# Design review: a minibinder against a DUF5318 domain-containing protein

Target, a DUF5318 domain-containing protein from Actinomycetota (possibly a single domain of it): MQGRIDYRMAKRALVRQVTRGLVGVQDVCDAHPELLRAARNIGTETARTCPICRMADDRADVPIDAETTLREVTYVYGSSLRQRQGHVVWDDEELRLLAEKYPSFTAYRVECCLVCAWSHLVTAELHGTDHRPGRDLAARLEGGG

Starting minibinder, 89 residues: MSKEEELLELIRELREKLKGASPEDAVKITAEYLDKFLKKATPDTSDEVLDELEDVVAEAAKENKGNPVAHSLIVKAYFNFNIRFHYLN

Co-folded model of the target and the binder:
């Protein structure tokens, strides 16, 4: 448990609120255009189907195509990265190389749908040579402070 | 007031508005102030100011761990802010 937050349960809760009409689709289908571009160009395809497009398919009058499988993109942030903050990583090898160079940063794995612009966090995970909690957002959220 | 001072004032206002906020309001307030911050920020914004902003948002997310939806939306707002800040021109 090395500074890792898993957002699976938060995603389930949010999707239930959308299904019940408590949260609007437009409020969860808000992926930034740059995130969508990254997902399209270097995103990793997952086995998961977009939960919002699945709701539309249940209406039978909205086509669902194969592109509704979610894609993941990883971003890295942390004060130790300084000039490299906000960097999209190409793959797990690049992430590993960054983790060998910098004392502390967070890798955010984000899923998104290229069709409806659904986006949601998958994980936030602490990386770096220091491996100690309490340096970035993921560590602060997990460690309580 | 310098741009750095204006950004610090926004962070102070954000911190104050988050005190006692409901989970739904914490999401809205955080998103609103991240947008305001982005509109004033430049690529030259200091790491110290950015660290202060992160501290406030992390506190808001932590305060709302008991509401998984609010927690995830606060963290997502901060993630989206970082994408936008990265592409600031």
């Amino acid at each position: 448990m090395q500074g890792r937050i898993d957002y699976r349960m938060a995603k389930r809760a949010l999707v239930r609120q959308v299904t019940r009409g408590l949260v609007g689709v437009q409020d969860v289908c808000d992926a930034h255009p740059e995130l969508l571009r990254a997902a399209r160009n270097i995103g990793t395809e997952t086995a998961r189907t977009c939960p919002i497009c699945r709701m539309a398919d249940d209406r039978a009058d909205v086509p669902i195509d194969a592109e509704t499988t979610l894609r993941e993109v990883t971003y890295v942030y942390g004060s130790s990265l300084r000039q490299r903050q906000g960097h999209v990583v190409w793959d797990d090898e690049e992430l590993r190389l960054l983790a060998e160079k910098y004392p502390s940063f967070t890798a955010y794995r984000v899923e998104c749908c290229l069709v409806c612009a659904w986006s949601h966090l998958v994980t936030a995970e602490l990386h770096g040579t220091d491996h100690r909690p309490g340096r970035d957002l993921a560590a602060r959220l997990e460690g309580g402070g | 007031m310098s741009k750095e001072e204006e950004l610090l004032e926004l962070i102070r206002e954000l911190r104050e508005k988050l005190k006692g906020a409901s989970p739904e309001d914490a999401v809205k307030i955080t998103a609103e102030y991240l947008d305001k911050f982005l509109k004033k920020a430049t690529p030259d914004t200091s790491d110290e100011v950015l660290d202060e902003l992160e501290d406030v948002v992390a506190e808001a997310a932590k305060e709302n761990k008991g509401n998984p939806v609010a927690h995830s939306l606060i963290v997502k707002a901060y993630f989206n802010f970082n994408i936008r800040f990265h592409y600031l021109n």

The site centres on target strands that present Tyr75, Tyr77, Tyr108, Val110 and Leu121. Around this largely hydrophobic patch, the target offers polar groups at Asp30, His32 and Glu34 and a partly charged stretch from Arg135 to Leu141. Binder helix 4 lies across the patch, while helix 3 meets the region around target Arg140.

Structures and outcomes alike are computed, not measured, with binding effects estimated from the interfaces of predicted complexes. Each design substitutes binder residues in the best design so far, called the parent, and is compared with it.

## 1. p.Phe79Glu

Binder Phe79, on helix 4, sits among target Tyr75, Tyr77, Tyr108, Val110 and Leu121. With glutamate here, the design ranks far worse, and the starting sequence remains the parent.

No reliable binding pose emerges. The likely cause is the exchange of a large aromatic ring for a charge that is costly to bury in a hydrophobic patch.

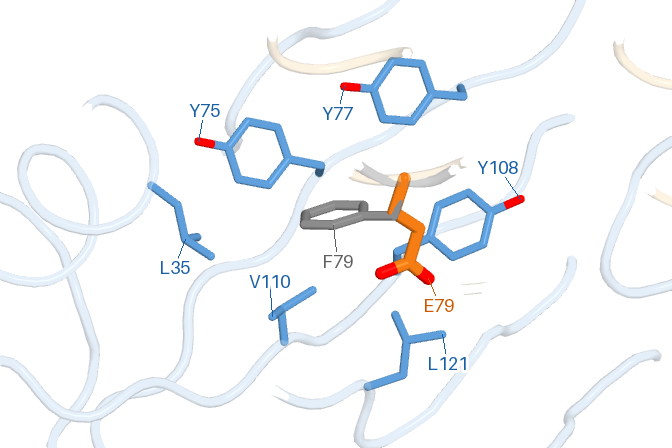
p.Phe79Glu is overlaid on the parent's pose among target Tyr75, Tyr77, Tyr108 and Leu121, with the old side chain gray, the new one orange and target residues blue. Dashes in these pictures mark polar contacts in a single prediction; the text counts only contacts that most of the models share.

## 2. p.Leu50Ser

Binder Leu50, on helix 3, has no consistent contact with the target. The predicted effect of serine is neutral, and the substitution is not kept.

Serine finds no regular partner either, which probably explains the tolerance.

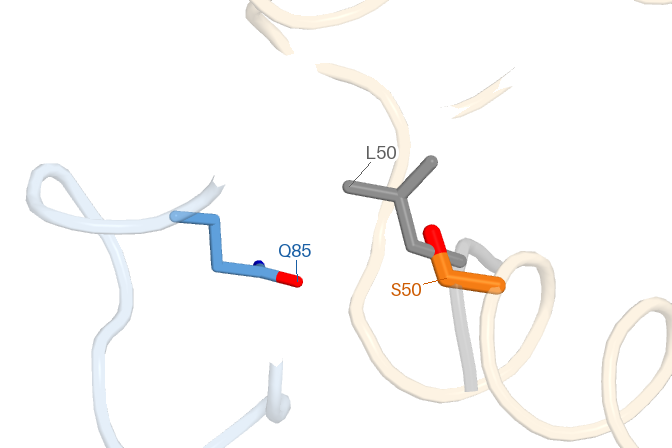
p.Leu50Ser is shown with target Gln85.

## 3. p.Val69Ile + p.Val75Lys + p.Ile83Thr + p.Tyr87His

Along binder helix 4, Val69 meets target Ala13, Leu14 and Gln17, and Val75 meets target Leu121. Binder Ile83 rests against target His32 and Tyr75, its backbone hydrogen-bonded to target Tyr77, while binder Tyr87 touches target Glu34. The combination is expected to reduce affinity greatly, so the parent stays.

The binder can no longer be placed with confidence. Adding charge at 75 and polarity at 83 plausibly disrupts the hydrophobic face, but no single substitution can be blamed.

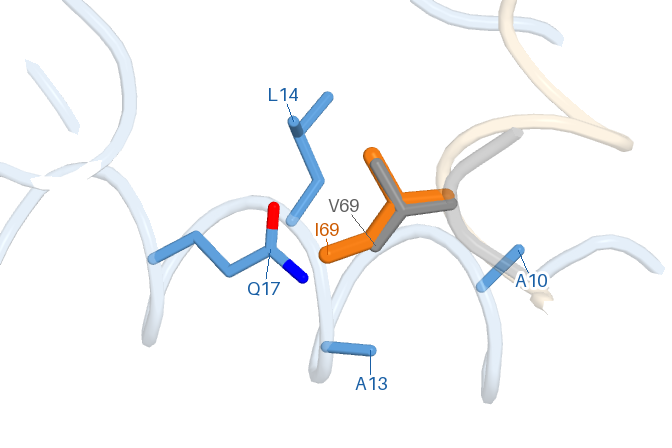
p.Val69Ile is overlaid on the parent's pose beside target Ala10, Ala13, Leu14 and Gln17.

## 4. p.Tyr87Trp

Binder Tyr87 leans on target Glu34 near the end of helix 4. The tryptophan design ranks about level with the parent and is not adopted.

The indole adds contact with target His32 and a hydrogen bond to target Glu34, while binder His86 loses its hydrogen bond to the backbone of target Gln85. There seems to be room for a larger ring, and the gains and loss may cancel.

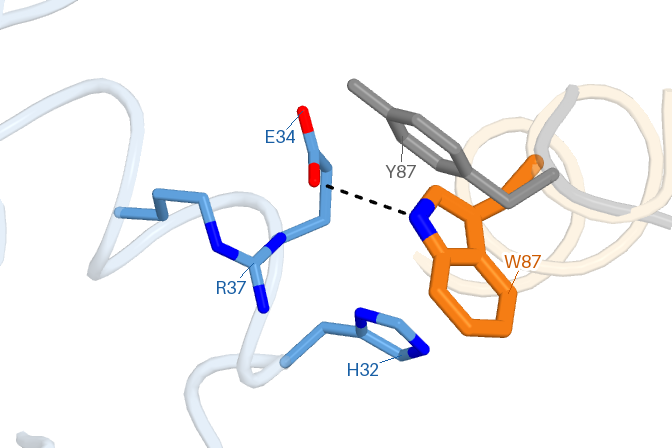
p.Tyr87Trp appears with target His32, Glu34 and Arg37.

## 5. p.Asp51Glu + p.Arg84Glu

Binder Asp51, on helix 3, only grazes target Ser79, and binder Arg84, on helix 4, lies against target His32. The predicted effect is large and positive, and this design becomes the parent.

Binder Glu51 lightly touches target Ser79 and Arg135, and Glu84 hydrogen-bonds to target His32. Elsewhere, binder Val75 gains contact with target Tyr7, and binder His86 reaches target Tyr77 but loses its bond to the target Gln85 backbone. A longer acid approaching arginine could help, as could the new hydrogen bond, but this design cannot separate them.

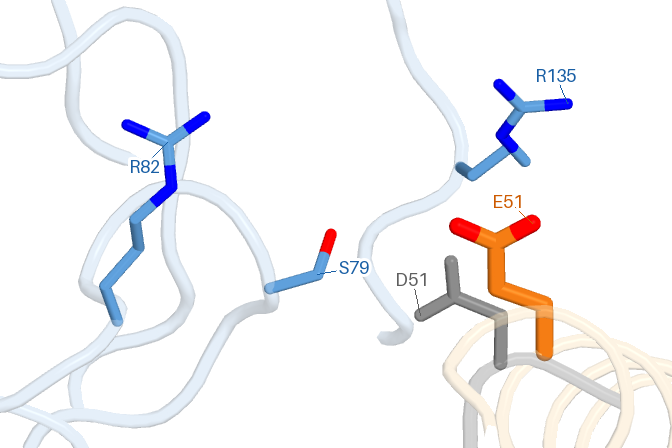
p.Asp51Glu is drawn with target Ser79, Arg82 and Arg135.

## 6. p.Glu54Met + p.Lys76Gln + p.Asn80Ser + p.Glu84Ala

Binder Glu54, on helix 3, brushes target Arg135 and Leu137. On helix 4, Lys76 forms a salt bridge with target Asp30, hydrogen-bonds to the target Ser119 backbone and touches target Leu121. Binder Asn80 just reaches target Asp30, and Glu84 bonds to target His32. The design ranks far below the parent and is dropped.

Binder Met54 lies along target Asp136, Leu137 and Arg140, and Gln76 meets target His120 and Leu121, bonding to the latter's backbone. Binder Ser80 and Ala84 make little or no contact. The lost polar pairings may outweigh the added packing.

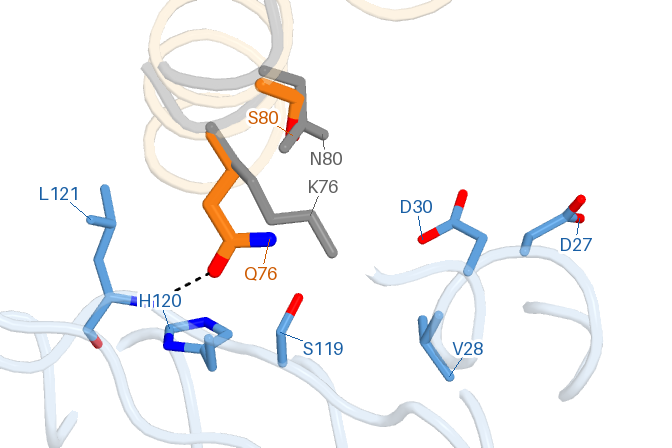
p.Lys76Gln + p.Asn80Ser is shown with target Asp30, Ser119, His120 and Leu121.

## 7. p.Asn82Ile + p.His86Tyr

On binder helix 4, Asn82 and His86 both touch target Tyr77, and the histidine also meets target Gln85. The pair has a strongly negative predicted effect, leaving the parent in place.

Both new residues keep the same partners. Binder Glu84 gains packing against target His32, but binder Lys76 leaves target Leu121, and the binder Ile83 backbone loses its bond to target Tyr77. Isoleucine branches close to the backbone and might shift how the helix sits, though its role is not isolated.

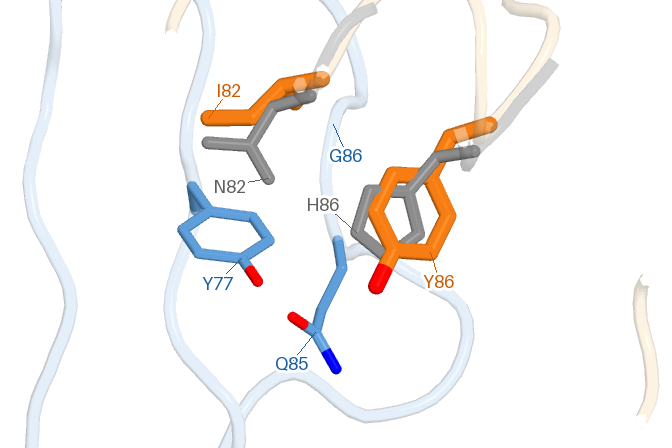
p.Asn82Ile + p.His86Tyr appears beside target Tyr77, Gln85 and Gly86.

## 8. p.Asn82Leu

Binder Asn82 holds a polar amide against target Tyr77. Leucine is expected to enhance affinity, and it is carried forward in the new parent.

It keeps that contact and extends to target Tyr108. A nonpolar side chain of this shape probably complements the aromatic rings better.

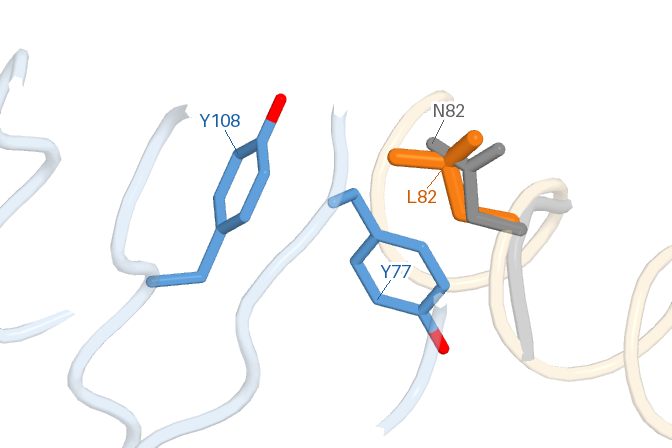
p.Asn82Leu is drawn with target Tyr77 and Tyr108.

## 9. p.Leu82Met

Binder Leu82 spans target Tyr77 and Tyr108. Methionine ranks far worse, so leucine stays.

Contact with target Tyr108 disappears, and target Tyr7 loses its hydrogen bond with binder His71 and its packing with binder Val75. Binder Glu84 gains packing against target His32. Hydrophobicity alone appears insufficient at 82, where a flexible, unbranched chain may fit less well than leucine's forked tip.

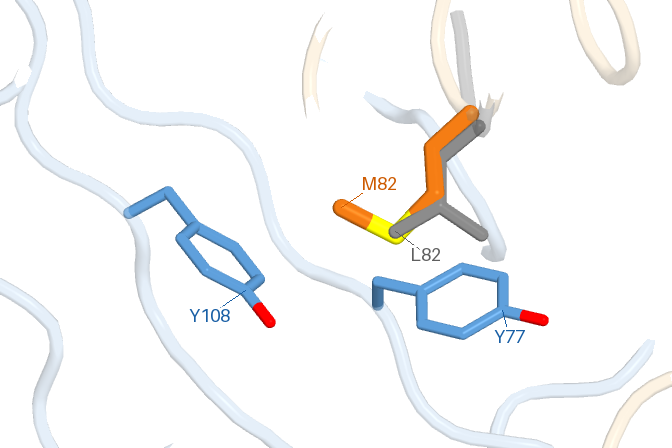
p.Leu82Met is drawn with target Tyr77 and Tyr108.

## 10. p.Tyr78His

In this parent, binder Tyr78 on helix 4 makes only glancing contact with target Tyr108. Histidine leaves the ranking essentially unchanged and is not retained.

Its contact is just as faint, suggesting that neither ring contributes much here.

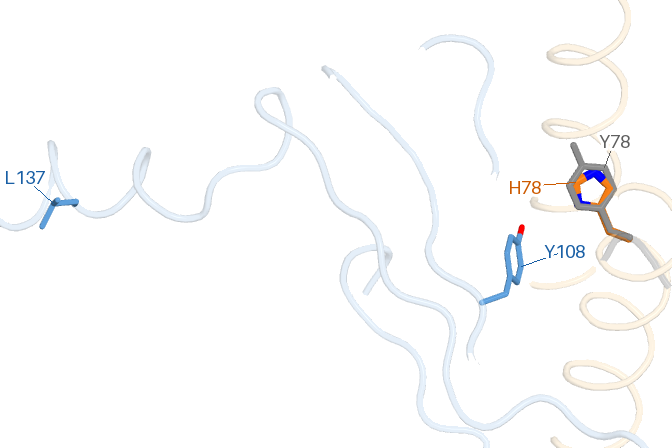
p.Tyr78His is shown with target Tyr108 and Leu137.

## 11. p.Glu54Asp + p.Ser72Arg + p.Glu84Tyr + p.Tyr87Asn

Binder Glu54 now forms a salt bridge with target Arg140. On binder helix 4, Ser72 sits against target Tyr7, Glu84 bonds to target His32, and Tyr87 touches target Glu34. Predicted affinity falls sharply, and the parent is kept.

The pose is too uncertain to assign contacts. Arginine may be too bulky for the space serine occupies, but any of the substitutions could contribute.

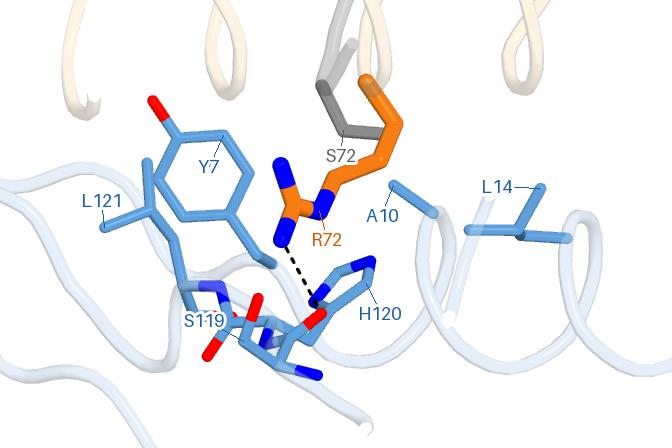
p.Ser72Arg appears with target Tyr7, Ala10, Leu14 and Leu121.

## 12. p.Glu54Asp

Binder Glu54 both lies against target Arg140 and pairs with its charge. Aspartate alone is expected to reduce affinity substantially and is set aside.

It makes no lasting target contact, and the hydrogen bond between binder His71 and target Tyr7 also goes. Because the charge is unchanged, the shorter reach is the likely problem.

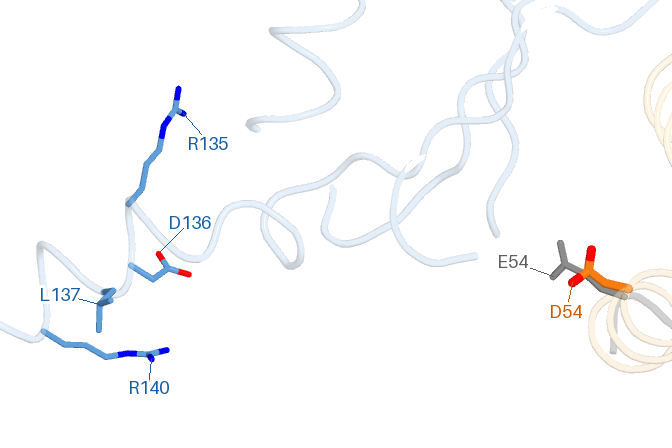
p.Glu54Asp is shown with target Arg135, Asp136, Leu137 and Arg140.

## 13. p.Lys62Phe + p.Lys76Gln

Binder Lys62, on helix 3, skims target Leu141, while Lys76 engages target Asp30 and the target Ser119 backbone. This design ranks much worse, and neither substitution is kept.

Binder Phe62 meets target Gly143, and Gln76 again settles on target His120 and Leu121. Target Tyr7 loses its bond to binder His71 and its contact with binder Ser72. Both designs containing Gln76 give up the salt bridge and rank poorly, which implicates that loss without isolating it.

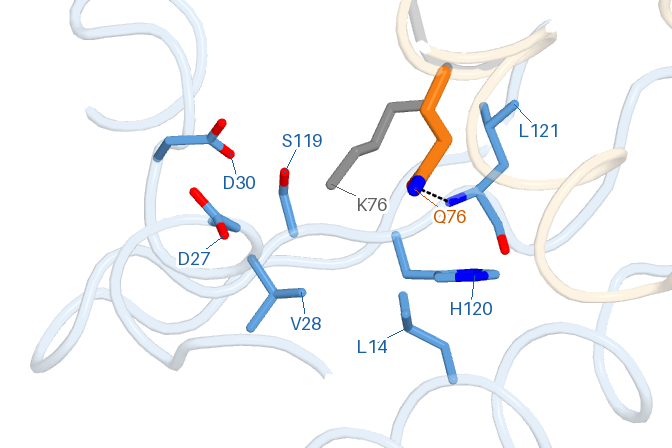
p.Lys76Gln is drawn with target Asp30, Ser119, His120 and Leu121.

## 14. p.Asp47Lys + p.Glu54Gln + p.Glu84Arg + p.His86Tyr

On binder helix 3, Asp47 grazes target Ser79 and Glu54 pairs with target Arg140. On helix 4, Glu84 bonds to target His32, and His86 meets target Tyr77 and Gln85. The predicted effect is positive, making this design the parent.

Binder Lys47 rests on target Ser79. Binder Gln54 trades the salt bridge for a hydrogen bond to the target Arg135 backbone and contact with target Asp136. The restored Arg84 lies against target His32, and Tyr86 keeps histidine's partners while adding a hydrogen bond to target Gln85.

Credit cannot be divided, but neither 54 nor 84 needs an acid in this setting. The presence of Tyr86 also makes Ile82 the likelier liability in design 7.

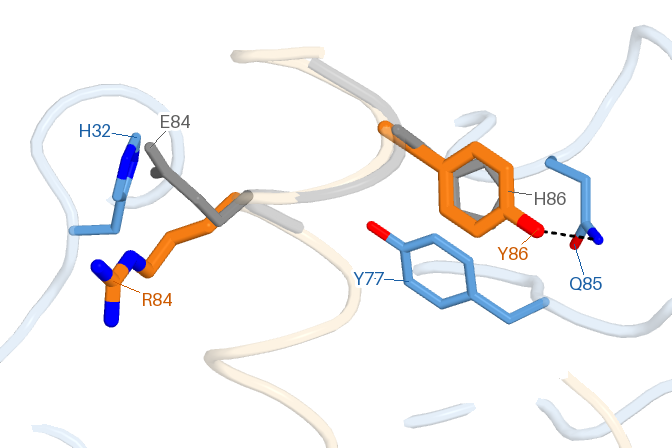
p.Glu84Arg + p.His86Tyr appears with target His32, Tyr77 and Gln85.

## 15. p.Lys47His + p.Leu82Ile + p.Ile83Met + p.Arg84Ser

Binder Lys47 touches target Ser79, and Leu82 spans target Tyr77 and Tyr108. Binder Ile83 nestles among target His32, Glu34 and Tyr75, with binder Arg84 also against that histidine. The design ranks worse, so the parent stands.

Binder His47 and Ile82 keep the same partners, Met83 adds target Leu35 and Tyr77, and Ser84 hydrogen-bonds to target His32. Binder Glu51 loses a hydrogen bond to target Ser79. That loss or isoleucine's shape may matter, but the contacts do not clearly explain the result.

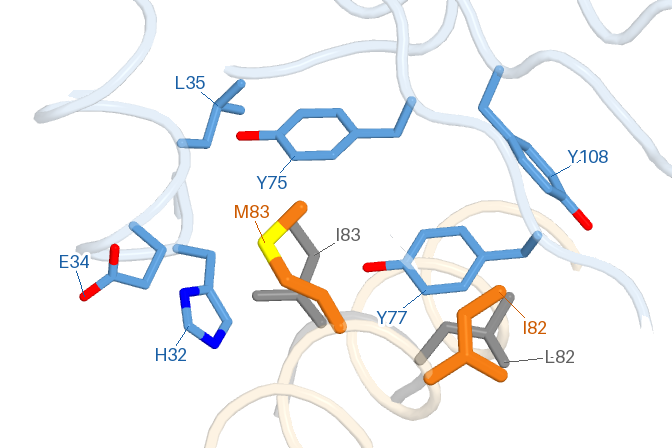
p.Leu82Ile + p.Ile83Met is shown with target His32, Glu34, Leu35, Tyr75, Tyr77 and Tyr108.

## 16. p.Ala61Gly + p.Tyr78Phe + p.Leu82Ala + p.Tyr87Leu

Binder Ala61, on helix 3, brushes target Leu141, and Tyr78 now leans on target Leu137. Binder Leu82 meets target Tyr77 and Tyr108, and Tyr87 hydrogen-bonds to target Glu34. Together the substitutions are expected to reduce affinity markedly, and none is carried forward.

Binder Gly61 has no regular partner, Phe78 only skims target Tyr77 and Tyr108, and Ala82 retains just target Tyr77. Binder Leu87 touches target Glu34 without the hydrogen bond. Thinner packing probably contributes, and glycine may also loosen helix 3.

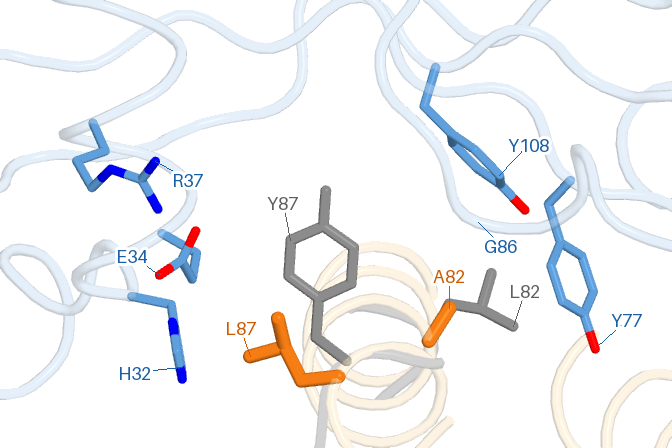
p.Leu82Ala + p.Tyr87Leu is drawn with target His32, Glu34, Tyr77 and Tyr108.

## 17. p.Tyr86Phe

Binder Tyr86 lies against target Tyr77 and Gln85 and hydrogen-bonds to the latter. Phenylalanine ranks about the same, and the parent keeps tyrosine.

The ring contacts survive without the hydrogen bond, and binder Val75 gains contact with target Leu137. The hydroxyl therefore seems dispensable.

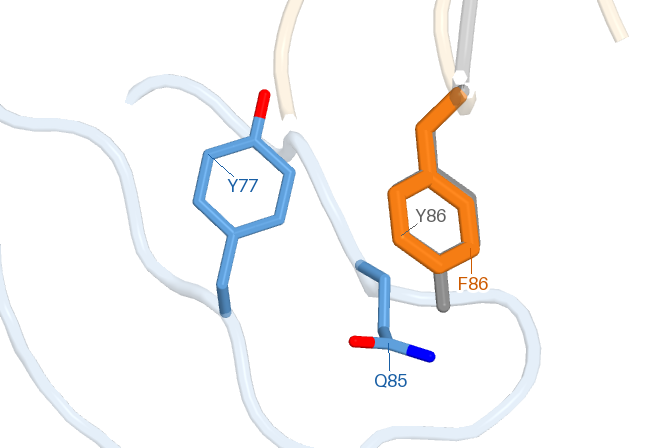
p.Tyr86Phe appears beside target Tyr77 and Gln85.

## The final design

The best overall is design 14: MSKEEELLELIRELREKLKGASPEDAVKITAEYLDKFLKKATPDTSKEVLEELQDVVAEAAKENKGNPVAHSLIVKAYFNFLIRFYYLN

It carries p.Asp47Lys + p.Asp51Glu + p.Glu54Gln + p.Asn82Leu + p.His86Tyr, with position 84 back at its original arginine. It ranks far better than the start, and its interface is predicted with confidence.

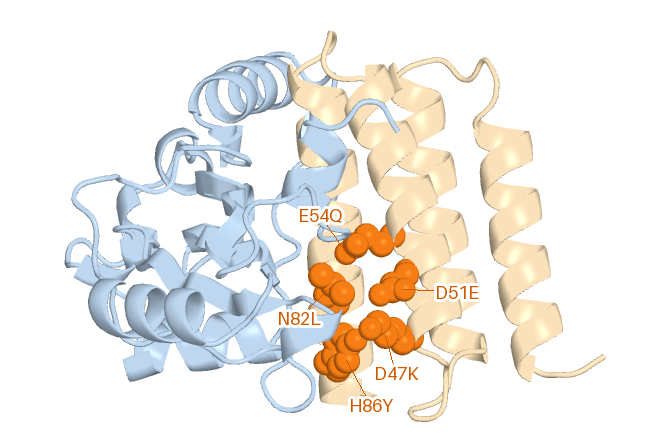
The whole final complex shows the target in pale blue and the binder in pale orange, with side chains that differ from the start as orange spheres.

## What the target wants from a binder

The predictions favor a hydrophobic face on helix 4, with Phe79 in the target's tyrosine-rich patch, flanked by binder Val75, Leu82 and Ile83. Shape appears to matter at 82, where leucine outranks both asparagine and methionine. In the best design, binder Val69 also covers target Leu14, His71 and a small Ser72 meet target Tyr7, and Lys76 pairs with target Asp30, although none of these is tested alone.

At the rim, the predictions accept tyrosine or phenylalanine at binder position 86 and tyrosine or tryptophan at 87, while glutamate and arginine at 84 each appear in an improved design. On helix 3, the favored designs have polar side chains long enough to reach the target: Glu51 toward target Ser79 and Arg135, and glutamate or glutamine at 54.

The clearest predicted liabilities in the binder are glutamate at 79, methionine at 82 and aspartate at 54. Combined substitutions also argue, less directly, against glutamine at 76, isoleucine or alanine at 82, bulk at 72, and added charge or polarity at 75 and 83.